# Learning a Target's Preferences, One Replacement at a Time

The target was a STAS/SEC14 domain-containing protein from Alphaproteobacteria, and the binder was a small helical protein of 68 residues.

Target sequence: MNDYSITTDTRRGLLHIEMRGYWTQQIFDQFAAEYLDALKRMKSAGGLQLALVDGREFSIQAKEISEQFGALIASCKPLHARRTATVVPSHLNKLQAERAGGDLAARYFIDMTEARAWLFGAEAKAA

Starting binder sequence: SSPEDRRENQKALPAVLFALDEYDEGRLSRIHKDEYLRAIRRFERKFGGRISPRLRRLFREAERLFTQ

Backbone model:
């Protein structure tokens, strides 16, 4: 079982992340490096437009890991997608994810179908 | 206990600690409390006597606080 996957679609400006389980410090460090590399590649290829983070199997993390995740998100702020949908497995997980996200303007969903509808919906983008 | 049991107990510990911290800070709604109580019951049904003493004590504390 993979702890995470990061898939980039530079033609569409889409970042797809899957996250699973309970992370050790080593797993977080590997993810952080790969996440930053993916963001930089997307920026070089015309910018990151959309991100889908599938955390439906992502456990509540230890406090130290959650705090480091928040620091990672903050440090990458200039590289973030225009819209980010993050899917979590429970309302309790949503609380941890929202706190880690800090001032990042991402939307959090329990339902993957709602997340995809919001993220890819043309009507939501027509301002 | 098995390596799988140890891993599952290790995953459950951060979750109950997080839930108790959020309770202490006043950030748990009734929905969060009820959801987590159901999660505790599912875990207890699955692992029963294989739940570590520390985790069991924390589960009982959460059950006491969240049912008030």

No laboratory binding measurements inform what follows: the structures and the outcomes alike are computed predictions.

## Step 1: positions 11, 18 and 19

The starting design was the first incumbent. Three replacements were made together on the binder's helix 1: K to E at position 11, F to Y at position 18, and A to Q at position 19.

What this trio produces, where the target is concerned, is far weaker predicted binding. The starting design stayed the incumbent.

In the incumbent, K11 rested against the target's Y22. F18 reached I60, L92, L95 and Q96 of the target, and A19 sat against the target's L92. The model could not place the altered binder reliably, so no new contacts can be read. Q is much larger than A, so crowding at position 19 is one plausible reason, but the three replacements were never separated.

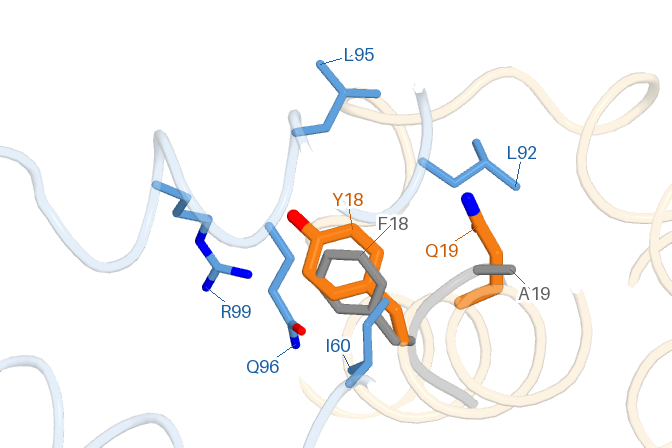
F to Y at position 18 and A to Q at position 19, with the old side chains in gray, the new ones in orange, and the target's I60, L92, L95, Q96 and R99 in blue. Here and below, any dashes link polar atoms that lie close in one sampled model; some don't hold up in repeat predictions, and the text doesn't count them.

## Step 2: positions 11, 32 and 39

The next replacements were K to R at position 11 on helix 1, with H to Q at position 32 and A to F at position 39, both on helix 2.

Assuming the binder acquires all three, the complex with the target is predicted to be far less stable. The incumbent was kept.

K11 touched the target's Y22, while H32 lay against H91 and L95 on a target helix. A39 had no lasting contact with the target. The altered binder's position was again too uncertain to interpret. K to R preserves the positive charge, so charge at position 11 offers no explanation, and the old contacts do not show which replacement did the harm.

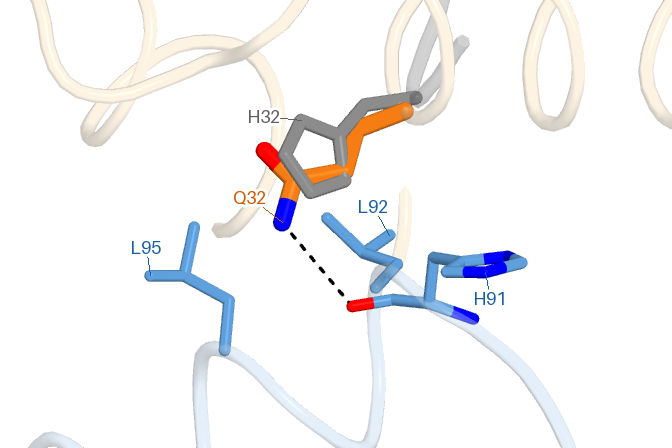
H to Q at position 32, drawn with the target's H91, L92 and L95.

## Step 3: positions 2, 11 and 36

This step combined S to T at position 2, in the loop before helix 1, with K to Y at position 11 and Y to V at position 36 on helix 2.

My guess, following the predictions, is that this set strengthens binding. It became the new incumbent.

Position 2 had no lasting contact with the target before or after. K11 had touched the target's Y22, but Y11 did not hold on to it. At position 36, both the old Y and the new V lay against the target's L92. A small nonpolar side chain may suit L92 better than a large one bearing a hydroxyl, though that is an inference. The gain belongs to the set, and it came despite the contact lost at position 11.

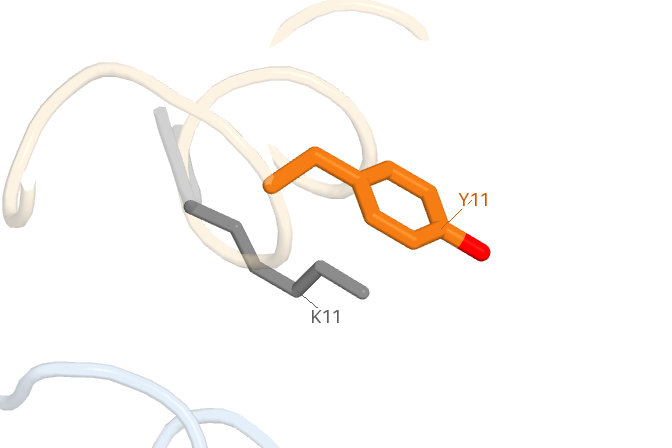
K to Y at position 11, with the old binder laid onto the new pose and no target residue close enough to be drawn.

## Step 4: positions 11 and 14

Two replacements followed on helix 1: Y to I at position 11 and P to A at position 14.

What this pair produces, where the target is concerned, is tighter predicted binding. Both replacements were carried forward in a new incumbent.

I11 settled against the target's Y22, which Y11 had not held. P14 had touched both Y22 and I60 of the target, whereas A14 kept only Y22. One contact was therefore gained and another given up. The smaller A may simply have fitted better beside Y22, but the two replacements arrived together and neither can claim the improvement alone.

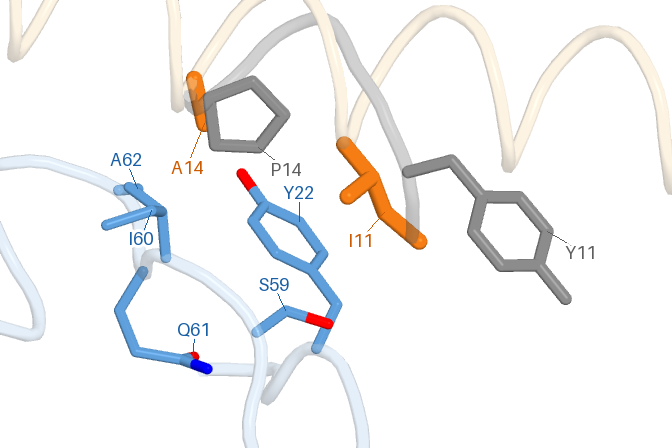
P to A at position 14 and Y to I at position 11, drawn with the target's Y22, S59, I60, Q61 and A62.

## Step 5: positions 31, 32 and 35

Attention moved to three neighbors on helix 2: I to L at position 31, H to N at position 32, and E to D at position 35.

Assuming the binder acquires these three, the complex with the target is predicted to be far less stable. The incumbent did not change.

I31 had rested on the target's H91, and H32 on H91 and L95. E35 did more: it lay against S90 and H91, its side chain hydrogen-bonded to the backbone of H91 and L92, and it made a further hydrogen bond to H91. The new arrangement could not be modelled dependably. D keeps the negative charge of E but is shorter, so it may not have reached the same partners. Even so, the other two replacements may share the blame.

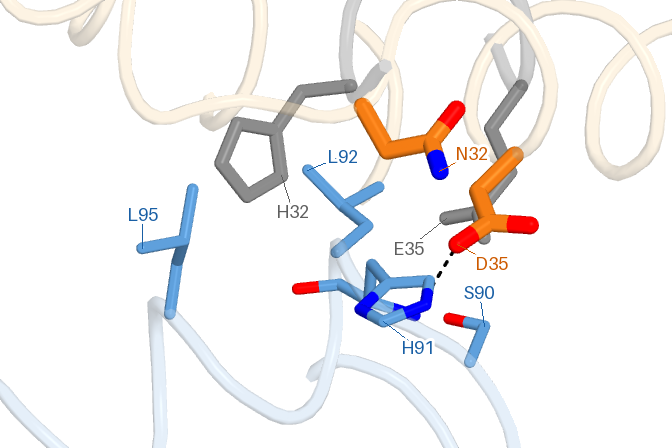
E to D at position 35 and H to N at position 32, drawn with the target's S90, H91, L92 and L95.

## Step 6: positions 2, 21 and 47

Here T went back to S at position 2, D became E at position 21 on helix 1, and F became H at position 47 on helix 2.

My guess, again from the predictions, is that this set leaves binding about the same. The incumbent was retained, with T2, D21 and F47.

Positions 2 and 47 had no lasting contact with the target in either version. At position 21, D had come only slightly within reach of the target's K63, and the longer E formed a salt bridge with it. Opposite charges explain the new contact, yet it brought no clear predicted benefit to the set as a whole.

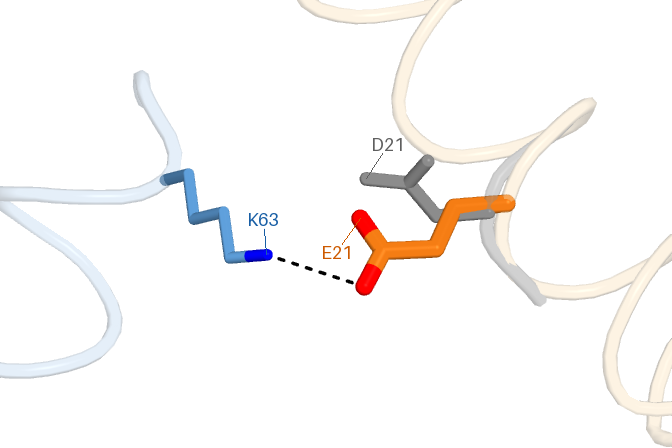
D to E at position 21, drawn with the target's K63.

## Step 7: positions 11, 32 and 38

The replacements were I to R at position 11, H to D at position 32, and R to D at position 38 on helix 2.

What they produce together, where the target is concerned, is weaker predicted binding, a plain loss. The incumbent remained in place.

R11 still lay against the target's Y22, as I11 had, and position 38 had no lasting contact before or after. The visible change was at position 32: H had rested on the target's H91 and L95, while D only grazed them. A negatively charged side chain is probably a poor neighbor for the nonpolar L95. The unaltered R27, in the loop between the binder's helices, also lost its contact with the target's R99.

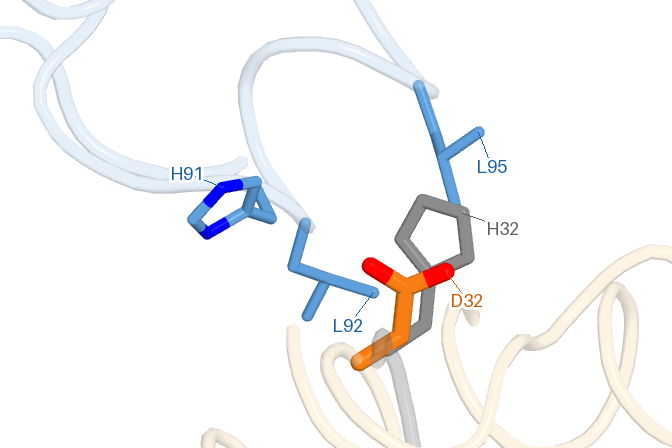
H to D at position 32, drawn with the target's H91, L92 and L95.

## Step 8: positions 7, 14 and 32

This step joined R to Y at position 7 and A to L at position 14, both on helix 1, with H to N at position 32.

Assuming the binder acquires the three, the complex with the target is predicted to be far less stable. The incumbent was unchanged.

R7 had made only marginal contact with the target's Y22, which A14 touched more firmly. H32 lay on H91 and L95 of the target. No trustworthy placement emerged for the new side chains. L is considerably larger than A, so it may have crowded the space near Y22. That remains an inference, since all three positions changed together.

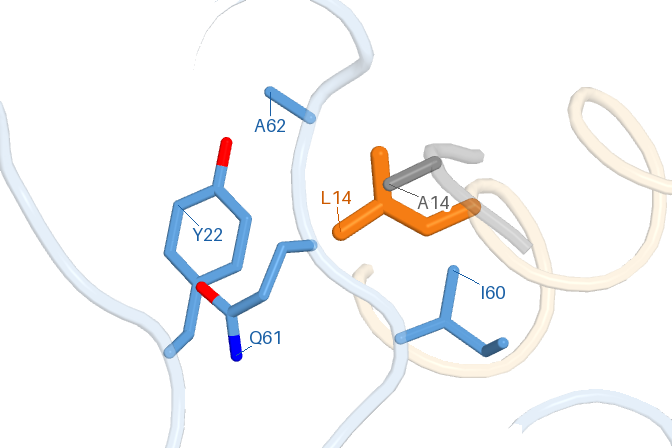
A to L at position 14, drawn with the target's Y22, I60, Q61 and A62.

## Step 9: positions 21, 27 and 32

The replacements were D to N at position 21, R to V at position 27 in the binder's loop, and H to Y at position 32.

My guess, on the predicted evidence, is that this combination weakens binding greatly. The incumbent carried on.

Y32 kept the contacts of H32 with the target's H91 and L95, so lost contact there cannot explain the result. N21 gave up the slight approach to the target's K63. R27 had lain along the target's R99 despite their like charges, and the shorter V27 hardly reached it. Losing that contact may have contributed.

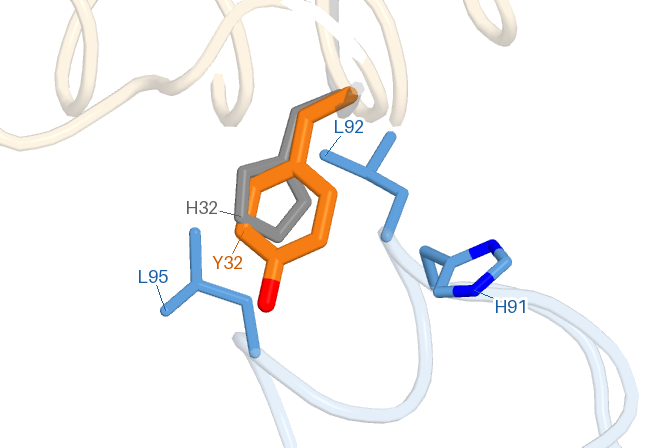
H to Y at position 32, drawn with the target's H91, L92 and L95.

## Step 10: positions 7, 11 and 32

Three replacements were introduced: R to F at position 7, I to K at position 11, and H to T at position 32.

What they produce together, where the target is concerned, is tighter predicted binding. The set was accepted as the new incumbent, which restored the starting residue K at position 11.

F7 lay firmly against the target's Y22, where R7 had made little contact. K11 kept the contact with Y22 that I11 had made. T32 still touched the target's H91 but exchanged L95 for L92. The plainest gain was at position 7, where an aromatic side chain met the aromatic Y22 and probably suited it. The prediction does not divide the credit among the three.

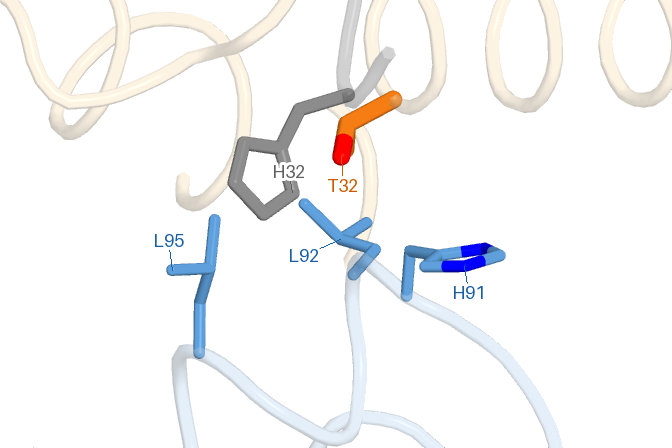
H to T at position 32, drawn with the target's H91, L92 and L95.

## Step 11: positions 18, 19 and 27

This step brought F to I at position 18, A to L at position 19, and R to M at position 27.

Assuming the binder acquires this set, the complex with the target is predicted to be far less stable. The incumbent kept its place.

F18 had spanned I60, L92, L95 and Q96 of the target, A19 had touched L92, and R27 had lain along R99. The altered complex was too poorly defined for its contacts to be trusted. I is nonpolar like F but has no aromatic ring, and losing that broad surface may have mattered. The larger L at position 19 is an equally open suspect.

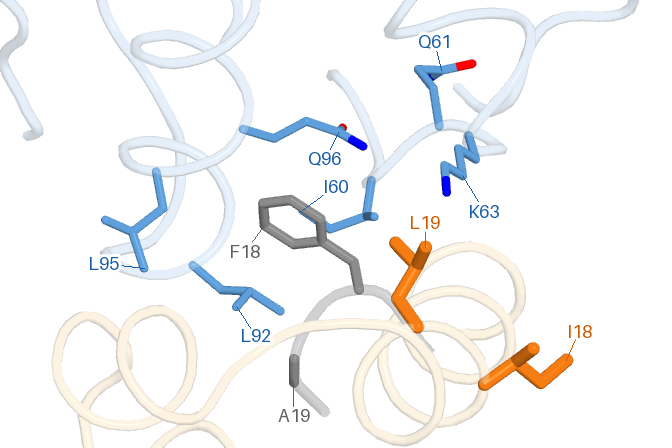
F to I at position 18 and A to L at position 19, with the variant laid onto the earlier design's pose and the target's I60, Q61, K63, L92, L95 and Q96 drawn.

## Step 12: positions 11, 15 and 35

The replacements were K to I at position 11, A to S at position 15 on helix 1, and E to L at position 35.

My guess, from the predictions, is that this trio weakens binding greatly. The incumbent stood.

K11 had touched the target's Y22, and A15 its I60. E35 held S90, H91 and L92 of the target through contact and hydrogen bonds. The model gave no reliable view of what replaced them. L can neither carry E's charge nor form its side-chain hydrogen bonds, which is a likely reason for the loss. I had already served at position 11 in an earlier incumbent, so it is a weaker suspect.

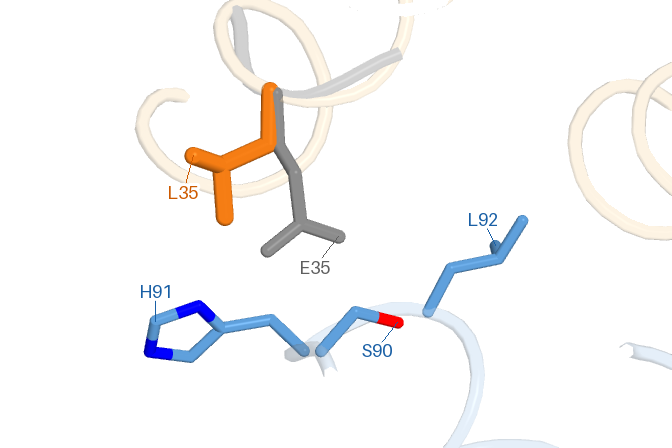
E to L at position 35, with the variant laid onto the earlier design's pose and the target's S90, H91 and L92 drawn.

## Step 13: positions 14 and 28

Two replacements were made: A to E at position 14, and L to M at position 28 in the binder's loop.

What this pair produces, where the target is concerned, is far weaker predicted binding. The incumbent was not displaced.

The contacts alone would have suggested otherwise. A14 had touched only the target's Y22, while E14 formed a hydrogen bond to Y22 and also reached Q61 and A62. Position 28 stayed at the edge of L92 and L95 in both versions. Nothing in these contacts explains the large loss, a reminder that more contacts need not mean a better predicted complex.

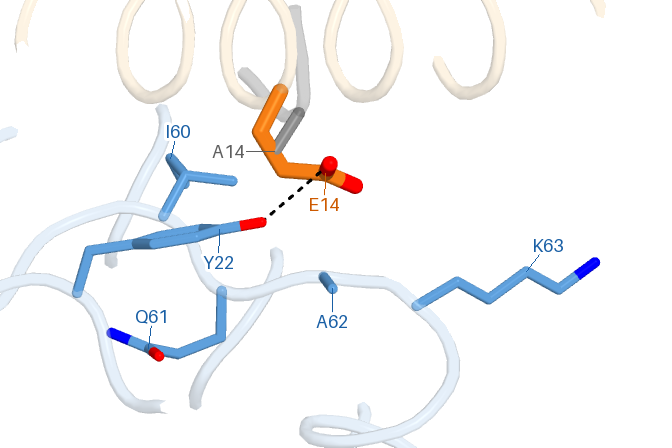
A to E at position 14, drawn with the target's Y22, I60, Q61, A62 and K63.

## Step 14: positions 32 and 35

On helix 2, T was replaced by W at position 32 and E by H at position 35.

Assuming the binder acquires both, the complex with the target is predicted to be far less stable. The incumbent was left as it was.

T32 had rested on the target's H91 and L92, beside E35 with its hydrogen bonds to the same two residues. The new pair could not be positioned with any assurance. W is far bulkier than T and may have been too large for the space, but the loss of E35 is just as credible a cause.

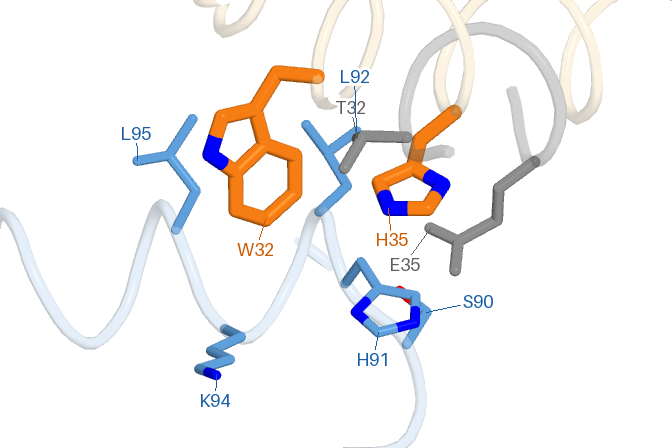
T to W at position 32 and E to H at position 35, drawn with the target's S90, H91, L92, K94 and L95.

## Step 15: positions 7 and 35

The replacements were F to E at position 7 and E to I at position 35.

My guess, as the predictions have it, is that this pair weakens binding greatly. The incumbent persisted.

E7 lost the contact F7 had made with the target's Y22. I35 still touched H91 but gave up S90 and every hydrogen bond, as expected of a side chain with no polar group. The effects spread: A19 lost L92, and both I31 and T32 lost H91. New contacts from K11 to the target's S59 and from A14 to its I60 did not make up for this.

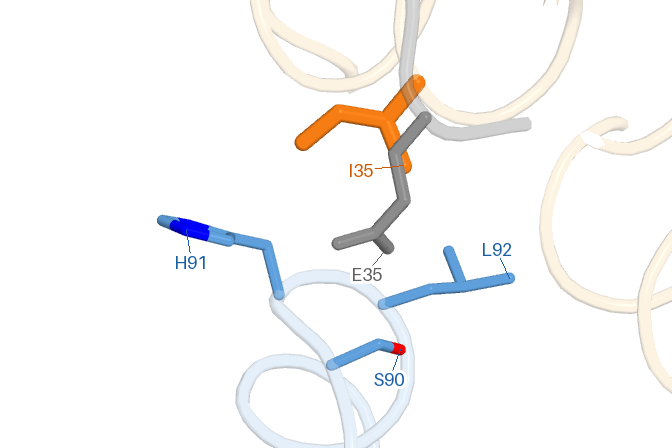
E to I at position 35, drawn with the target's S90, H91 and L92.

## Step 16: positions 27 and 35

This step paired R to E at position 27 with E to M at position 35.

What the pair produces, where the target is concerned, is far weaker predicted binding. The incumbent survived intact.

E27 carried a charge opposite to that of the target's R99, yet it formed no salt bridge and only skimmed R99 and L95. M35 kept S90 but lost H91 and the hydrogen bonds. Nearby, I31 let go of H91 and V36 of L92. M is long and flexible but uncharged, so the loss is consistent with a need for E's polar, charged end at position 35.

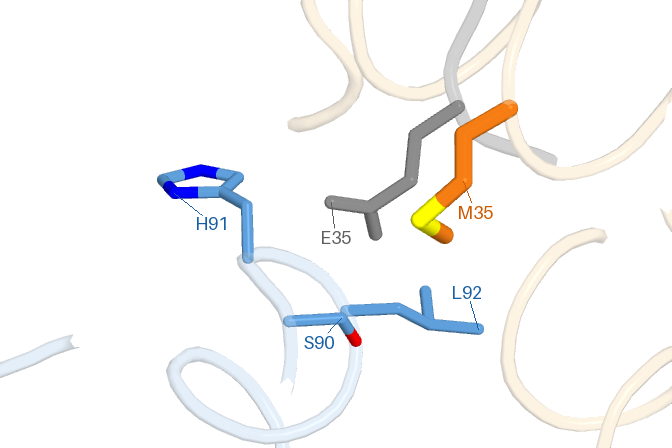
E to M at position 35, drawn with the target's S90, H91 and L92.

## Step 17: positions 10, 22 and 35

Three replacements were combined: Q to K at position 10 and E to Y at position 22, both on helix 1, and E to Q at position 35.

Assuming the binder acquires them, the complex with the target is predicted to be far less stable. The incumbent held.

K10 touched the target's Y22 just as Q10 had. E22's salt bridge with the target's R99 disappeared, and Y22 of the binder lay against R99 and L95 instead. The binder's D21 picked up a salt bridge with R99. Q35 kept no lasting contact at all, and I31, T32 and V36 lost theirs as well. Q is about as long as E but uncharged, which suggests that length alone was not enough at position 35.

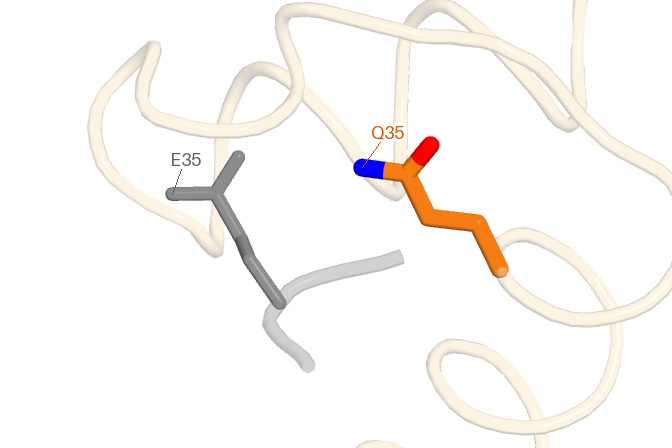
E to Q at position 35, with the old binder laid onto the new pose and no target residue close enough to be drawn.

## Step 18: positions 10, 18 and 31

The replacements were Q to F at position 10, F to L at position 18, and I to Y at position 31.

My guess, in line with the predictions, is that this set weakens binding greatly. The incumbent was preserved.

Q10 had touched the target's Y22, I31 its H91, and F18 the group formed by I60, L92, L95 and Q96. The replacements had no dependable modelled position. L is nonpolar but lacks F's ring, so lost aromatic surface at position 18 may again have contributed. The other two positions cannot be cleared.

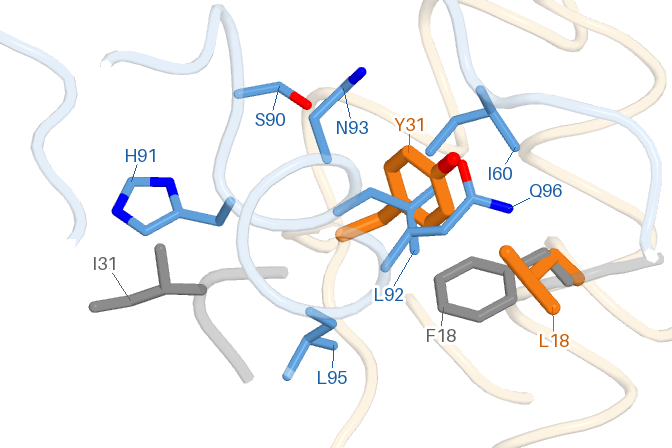
F to L at position 18 and I to Y at position 31, with the variant laid onto the earlier design's pose and the target's I60, S90, H91, L92, N93, L95 and Q96 drawn.

## Step 19: positions 15 and 18

Two replacements were made on helix 1: A to R at position 15 and F to K at position 18.

What they produce, where the target is concerned, is far weaker predicted binding. The incumbent from step 10 was kept.

A15 had rested on the target's I60, and F18 on I60, L92, L95 and Q96. The modelled complex was too uncertain to show where R and K went. Both are long and positively charged, and the surface they would face is largely nonpolar, so a mismatch of charge is a reasonable inference.

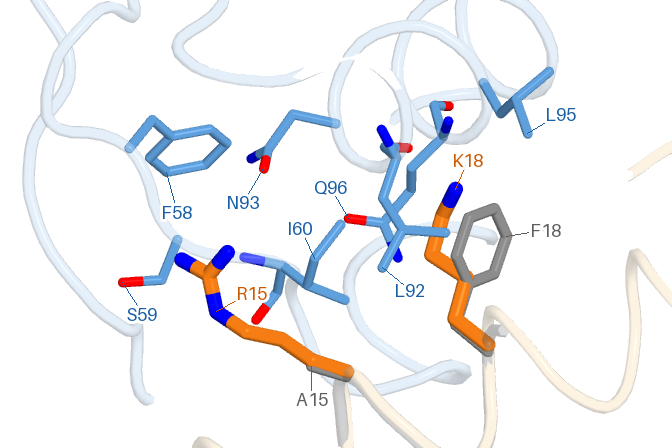
F to K at position 18 and A to R at position 15, with the variant laid onto the earlier design's pose and the target's F58, S59, I60, L92, N93, L95 and Q96 drawn.

## The overall best design

The incumbent from step 10 was the best overall, and was predicted to bind far better than the starting design. It differs from the start by T2, F7, A14, T32 and V36.

Final binder sequence: STPEDRFENQKALAAVLFALDEYDEGRLSRITKDEVLRAIRRFERKFGGRISPRLRRLFREAERLFTQ

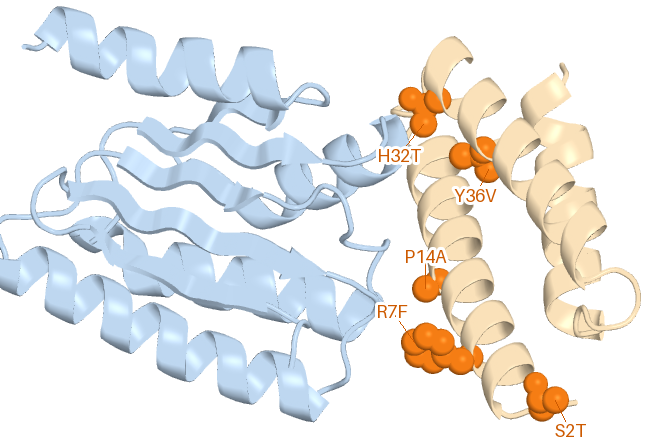
The whole final complex, with the target in pale blue, the binder in pale orange, and the side chains that differ from the start as orange spheres.

## What this target wants from a binder

The predictions favor two cooperating helices. On helix 1, F18 is the broad nonpolar anchor against the target's I60, L92, L95 and Q96. Y, I, L and K all accompanied large predicted losses there, though always with other replacements. Small side chains are favored alongside it: A19 against L92, A15 against I60, and A14 beside Y22. Larger residues at these positions fared badly, as did the modest change to S at position 15, again in company.

Around the target's Y22, F at position 7 is favored, while position 11 is forgiving: K, Y and I each appeared in an incumbent. On helix 2, E35 is the position to protect. D, L, H, I, M and Q all came with large predicted losses, which points to a need for both negative charge and the right length, although none was tested alone. Its neighbor at position 32 seems to prefer the small T, with Q, N, D, Y and W all in sets that did worse. I31 against H91 and a compact V36 against L92 complete that face.

Near the target's R99, the predictions favor keeping E22, which forms a salt bridge, and R27, which lies alongside despite its like charge. The chief things to avoid are bulk at the small positions, charge facing the nonpolar patch, and any trade of E35 for a side chain that merely fills space. Added contacts deserve caution too: the salt bridge to K63 brought no clear predicted gain, and the extra contacts of E14 accompanied a large predicted loss.